Changing a nanobody against a Microbacterium DUF3562 protein

A protein surface that mixes greasy side chains with acids and bases poses a double problem: a binder must cover the nonpolar parts without stranding a charge away from water or a partner. The largely helical site considered here, on a DUF3562 domain-containing protein from Microbacterium, is such a surface.

Target sequence: MTHDNSDDGDALEQVVVRLTGRFPDLAVDTVRTTVTEVYASFADAHVRDFLPVLVENEAKKQLKSLAR

Starting nanobody: QVQLVESGGGLVQAGGSLRLSCAASGNIYDVNYMGWYRQTPGSQRELVATIIYLEDGEAGNTNYVDSVKGRFTISGDNAKNTVYLQMSSLKPEDTAVYYCNLGARLRGSPRPYEYWGQGTQVTVSS

Numbering runs sequentially along each chain and follows no antibody scheme. Each round placed several substitutions in the best design so far, called the reference, so an outcome belongs to the whole set. All structures and outcomes were predicted by computation, and none was tested experimentally.

Round 1 made L54N in CDR2 and R111L in CDR3, two of the nanobody's three binding loops. In the model, this pair seemed favorable to binding, and the variant became the reference. The starting design had no reliable placement on the target. Now binder L111 lay against target E37, V38 and S41, while binder N54 just grazed target N57. Leucine can cover a valine and the carbon portions of nearby polar side chains, so it plausibly gave CDR3 a foothold on this helix.

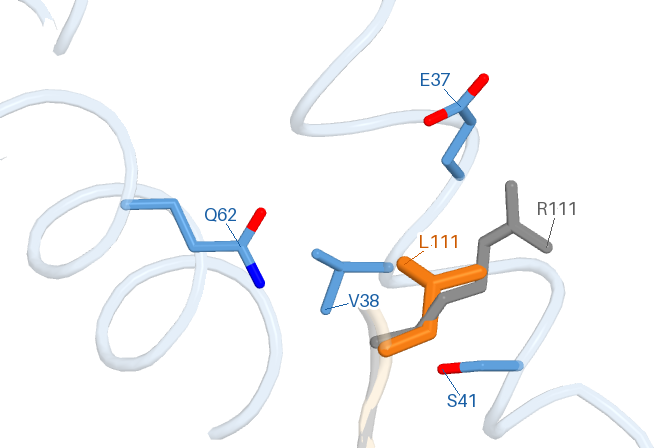
R111L is shown beside target E37, V38, S41 and Q62, with the old side chain gray, the new one orange and target residues blue. Here and below, any dashes link polar atoms that lie close in one sampled model; some don't hold up in repeat predictions, and the text doesn't count them.

Round 2 combined D30S, E55D and Y113S. Applied to the reference, they were predicted to disfavor binding strongly and were dropped. Binder D30 had formed a salt bridge with target K61, though close to the like charge of target E58. Binder E55 had paired with target K60, and binder Y113 had rested on target S41. Aspartate keeps glutamate's charge with less reach, which may have mattered, but the variant could not be placed with confidence and the cause stayed open.

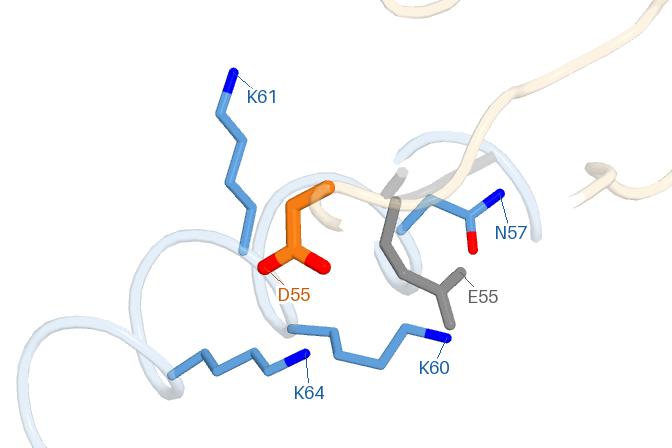
E55D is shown with target N57, K60, K61 and K64.

Round 3 introduced Y29L, D30S, E58S and P110R into the nanobody. Our calculations indicated that they favored complex formation, and all four were carried forward. Binder S30 traded the salt bridge to target K61 for a hydrogen bond, removing a negative charge from beside target E58. Binder R110 kept proline's backbone hydrogen bond to target Q62 and added a salt bridge with target E37. Better charge matching is therefore a reasonable explanation. Binder positions 29 and 58 made no lasting target contact before or after.

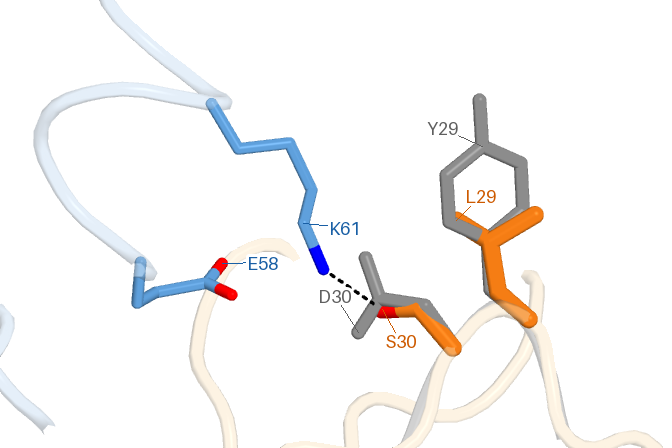
D30S and Y29L are shown with target E58 and K61.

Round 4 tried N54V, L111R and E114D. When placed in the reference, they seemed highly unfavorable to modelled binding and were discarded. No dependable pose remained. Binder N54 had only brushed target N57, but arginine replaced the leucine covering target E37, V38 and S41. Binder E114 had leaned on target A45 and hydrogen bonded to the backbone of target H46, a bond that a shorter acid might struggle to make.

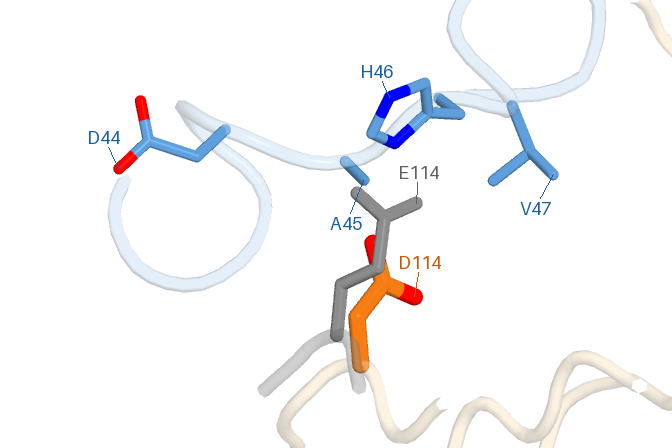
E114D is shown with target D44, A45, H46 and V47.

Round 5 paired Y33I with R110H. Applied to the reference, they sharply weakened predicted binding and were not kept. Binder Y33 had covered target F42, V47 and L54, a hydrophobic patch that suits a broad aromatic ring. Isoleucine is smaller and branched, while histidine, short and mostly neutral, is a poor substitute for the arginine paired with target E37. Either loss could explain why the model found no convincing complex.

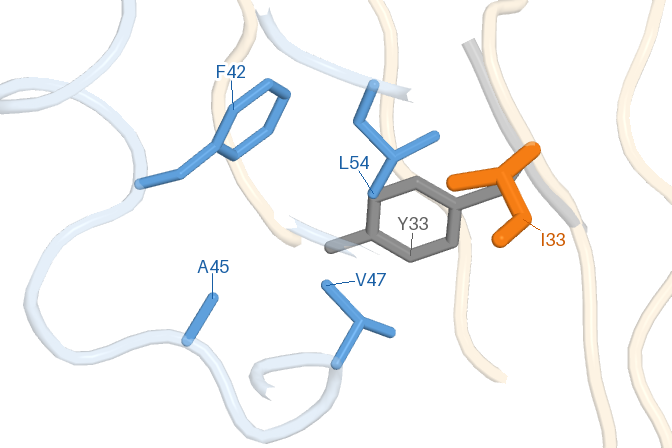
Y33I is laid onto the earlier design's pose beside target F42, A45, V47 and L54.

Round 6 brought in Y33N, L111I and E114T. Our calculations indicated that they greatly disfavored complex formation, so the reference stood. Binder N33 reached only L54 of the target's hydrophobic patch, and binder I111 retained only target S41. Binder T114 gave up target A45 and H46 for a faint touch on target D44. Binder P112 now pressed on target S41 but lost its backbone hydrogen bond there. Thinner contact at all three substituted positions probably accounted for the decline.

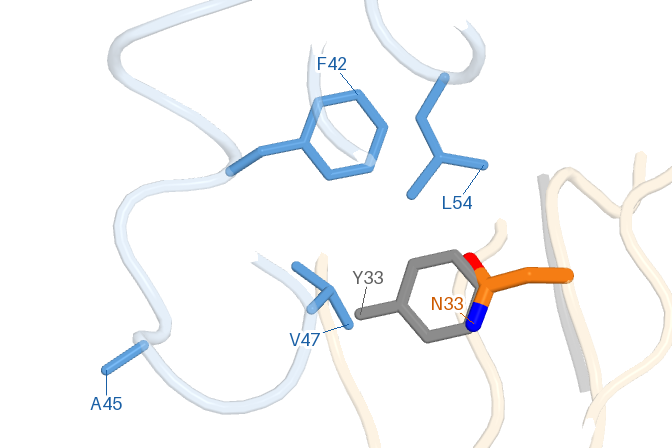
Y33N is shown with target F42, A45, V47 and L54.

Round 7 made S30L, Y33W, E55D and R110L. In the prediction, the set seemed very unfavorable to binding, and it was left behind. Much survived: binder W33 covered the same patch as tyrosine, binder D55 kept the salt bridges that E55 made in this reference with target K60 and K64, and binder E114 gained packing against target H46. However, binder L30 touched target K61 without a hydrogen bond, and binder L110 kept the backbone bond to target Q62 but lost the salt bridge with target E37. Those polar losses may have contributed, although the contacts do not fully explain so large a drop.

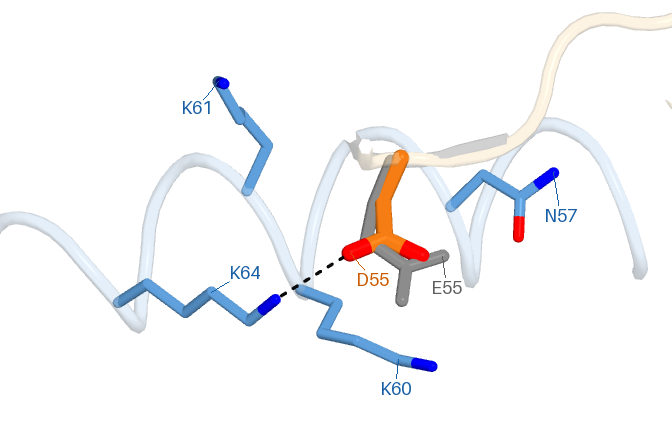
E55D is drawn beside target N57, K60, K61 and K64.

Round 8 combined V31I, Y53F and Y113S. Applied to the reference, they favored predicted binding and were all adopted. Binder I31 lightly touched target K61, where valine had made no steady contact. Binder F53 kept a backbone hydrogen bond to target N57, which needs no tyrosine hydroxyl. Binder S113 let go of target S41, and binder P112 lost its backbone bond to that residue. In the framework, binder N61 replaced T50 against target F50, and binder N63 gained a hydrogen bond to target D49. The benefit may have come from a small resettling of the interface, since the substituted side chains explain little themselves.

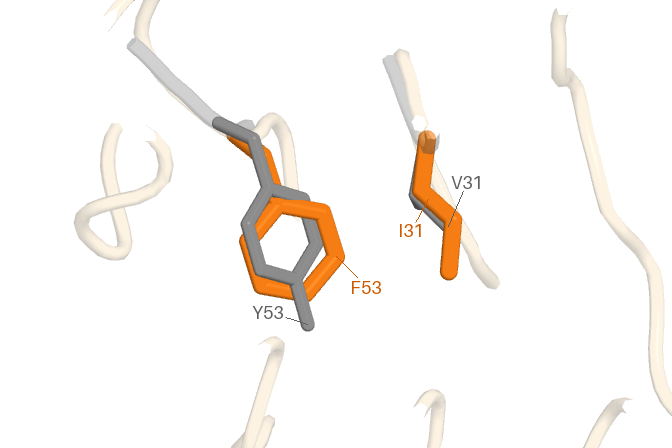
Y53F and V31I are shown, with no target residue near enough to be drawn.

Round 9 tested I52F with R110P. Our calculations indicated that the pair strongly disfavored complex formation, leaving no trustworthy pose, and it was set aside. Binder I52 had nestled against target F50 and L54, where a phenyl ring may be too bulky. Proline removed the charge that paired with target E37. An earlier reference had held a pose with P110, which casts some suspicion on I52F without isolating it.

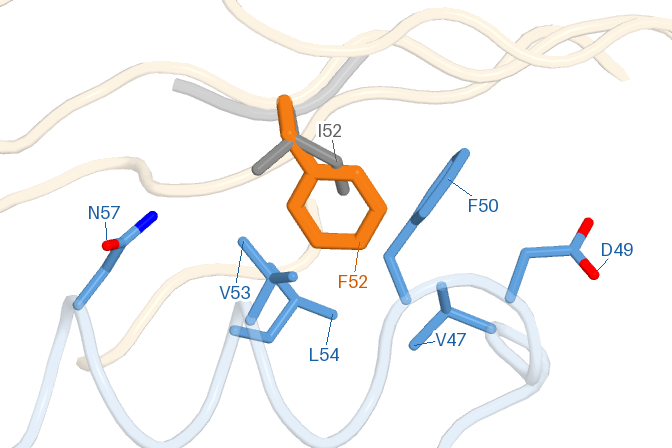
I52F is laid onto the earlier design's pose near target F50, V53, L54 and N57.

Round 10 introduced I52V, R105K, L111N and P112L. Placed in the reference, they seemed deeply unfavorable to computed binding and were rejected. The model no longer settled on a complex. Valine offered less surface to target F50 and L54, and asparagine put a polar amide where leucine had met target V38. Lysine kept the charge of binder R105 but lacked the flat guanidinium group that had paired with target E58. Binder P112 had sat against target F42 and E58, and losing its ring may also have loosened CDR3.

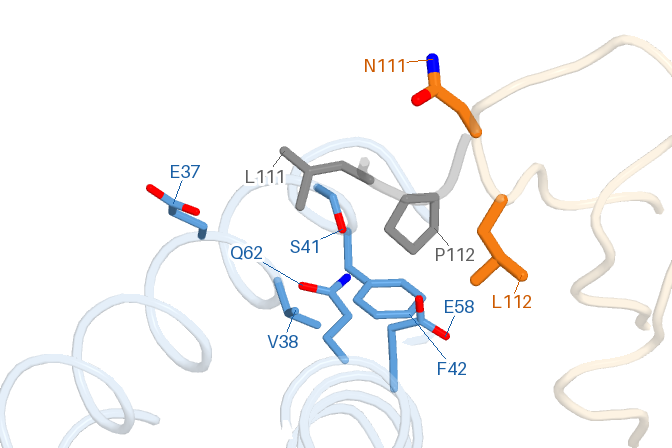
P112L and L111N are shown with target E37, V38, S41, F42, E58 and Q62.

Round 11 altered CDR3 with R110N, L111Y, P112D and E114V. Applied to the reference, they were computed to disfavor binding heavily, and none was retained. With no credible pose, only the old contacts offer clues. Asparagine could not form the salt bridge with target E37, tyrosine may have crowded target V38, and aspartate would bring a like charge toward target E58. Valine could not supply the side-chain hydrogen bonding of binder E114, which in this reference engaged both backbone and ring of target H46.

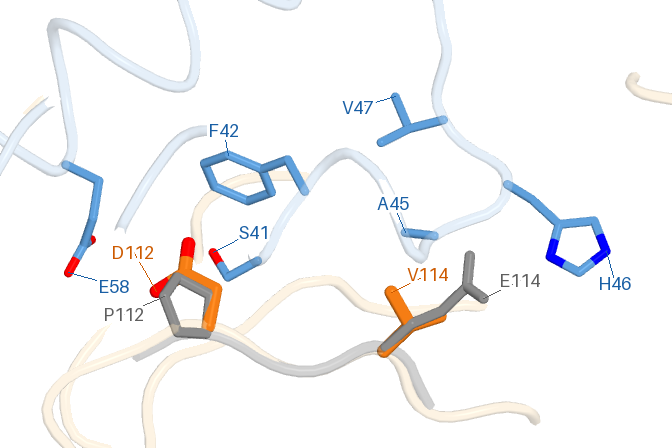
E114V and P112D are laid onto the earlier design's pose beside target F42, A45, H46 and E58.

Round 12 made S30T, I52L, R105G and P112D. Our calculations indicated that complex formation was much less favorable, with no secure placement, and the reference was unchanged. Threonine preserved a hydroxyl for target K61, and leucine preserved hydrophobic bulk for target F50 and L54, though both altered shape. The other two substitutions removed a positive partner of target E58 and put an acid near it, making charge mismatch a plausible cause.

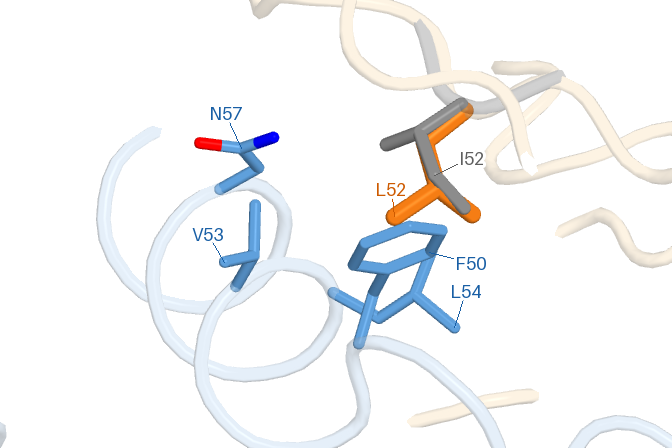
I52L is laid onto the earlier design's pose beside target F50, V53, L54 and N57.

Round 13 tried Y33D, I52F, R105I and R110L. In the model, they seemed severely unfavorable to binding and went no further. The nanobody's position became uncertain. Aspartate would be costly to bury against target F42, V47 and L54, and phenylalanine again enlarged the residue beside target F50. Replacing both arginines also removed the salt bridges with target E58 and E37. Any of these changes might have been enough.

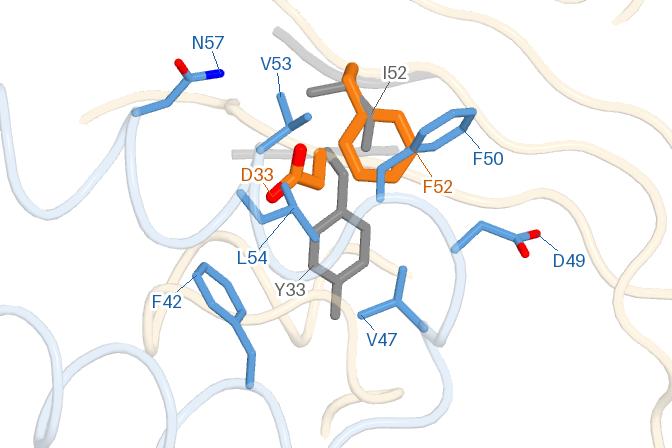
Y33D and I52F are laid onto the earlier design's pose near target F42, V47, F50 and L54.

Round 14 combined I31F, N32D, L111M and E114Y. Applied to the reference, they greatly reduced predicted binding and were abandoned. No well-defined complex emerged. Binder N32 had touched target F42 and hydrogen bonded to target E58, so exchanging its amide for an acid probably turned attraction into repulsion. The other substitutions enlarged a marginal contact with target K61, put a more flexible chain against target V38, and removed the carboxylate beside target H46.

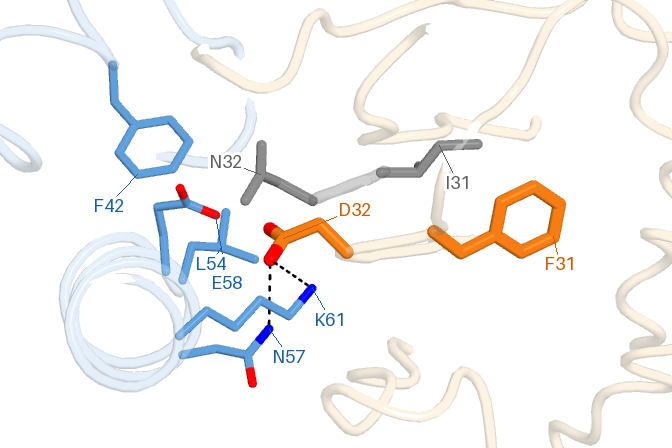
N32D and I31F are shown with target F42, L54, N57, E58 and K61.

Round 15 paired Y33R with E114K. Our calculations indicated that they strongly disfavored complex formation, and neither was kept. The pose was again unresolved. Arginine would bring charge onto the patch of target F42, V47 and L54, while lysine's side chain cannot accept hydrogen bonds from target H46 as glutamate's can. Although the target is acidic overall, positive charge apparently needs a suitable local partner.

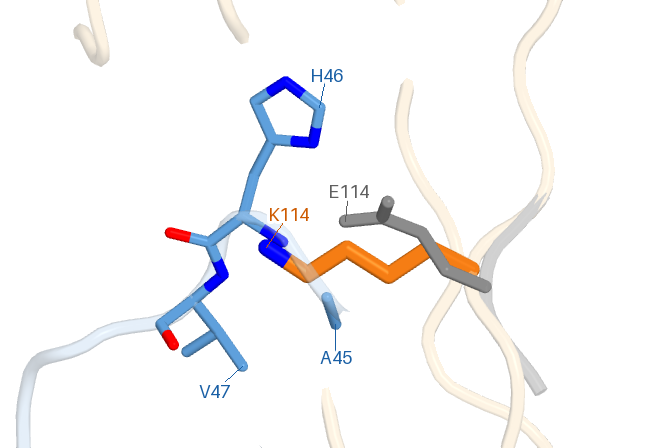
E114K is laid onto the earlier design's pose beside target A45, H46 and V47.

Round 16 introduced N54S and E55W. When placed in the reference, they seemed very unfavorable to predicted binding and were dropped. Binder S54 skimmed target N57 as asparagine had. Binder W55 lay against target N57, K60 and K64 but lost glutamate's salt bridge with target K60 and its contact with target K61. Binder T50 took back target F50 from binder N61, and binder N63 lost its hydrogen bond to target D49. Aromatic bulk was probably a poor exchange for an acid among these lysines.

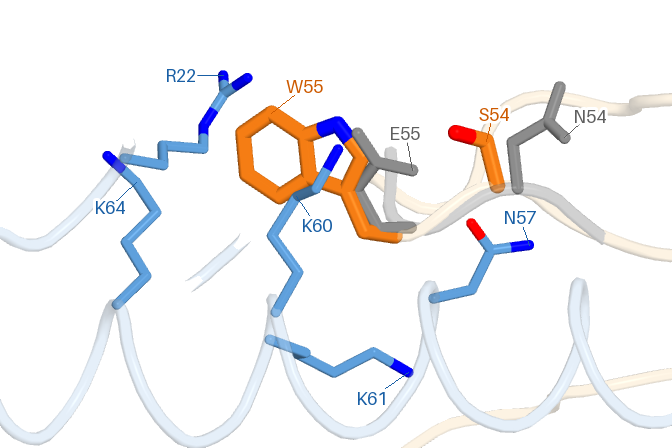
E55W and N54S are shown with target R22, N57, K60, K61 and K64.

The best design overall came from round 8 and carried Y29L, D30S, V31I, Y53F, L54N, E58S, P110R, R111L and Y113S. It was predicted to bind far better than the start, with moderate confidence in the modelled interface.

Final nanobody: QVQLVESGGGLVQAGGSLRLSCAASGNILSINYMGWYRQTPGSQRELVATIIFNEDGSAGNTNYVDSVKGRFTISGDNAKNTVYLQMSSLKPEDTAVYYCNLGARLRGSRLPSEYWGQGTQVTVSS

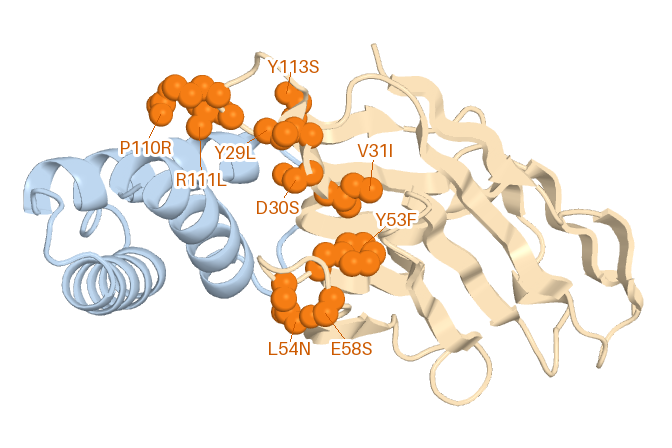
The whole final complex is shown with the target pale blue, the binder pale orange and side chains that differ from the start as orange spheres.

Against this target, the predictions favored a closely fitted hydrophobic center: binder Y33 over target F42, V47 and L54, binder I52 against target F50 and L54, binder L111 beside target V38, and binder P112 on target F42. Around it they favored matched charges, with binder R105 and R110 facing target E58 and E37, and binder E55 facing target K60. Small neutral hydrogen bonders, binder S30 and N32, suited target K61 and E58. Binder E114 held target H46, which framework Y37 and W116 also touched. Framework N61 and N63 covered the target loop at D49 and F50, and the backbone of binder F53 bonded to target N57.

The predictions disfavored sets that put acids near target E58, placed charged or smaller residues at binder position 33, reshaped binder positions 52 or 111, removed the arginines, or replaced binder E55 or E114, even with aspartate. Because no substitution was tried alone, these preferences remain inferences from combinations.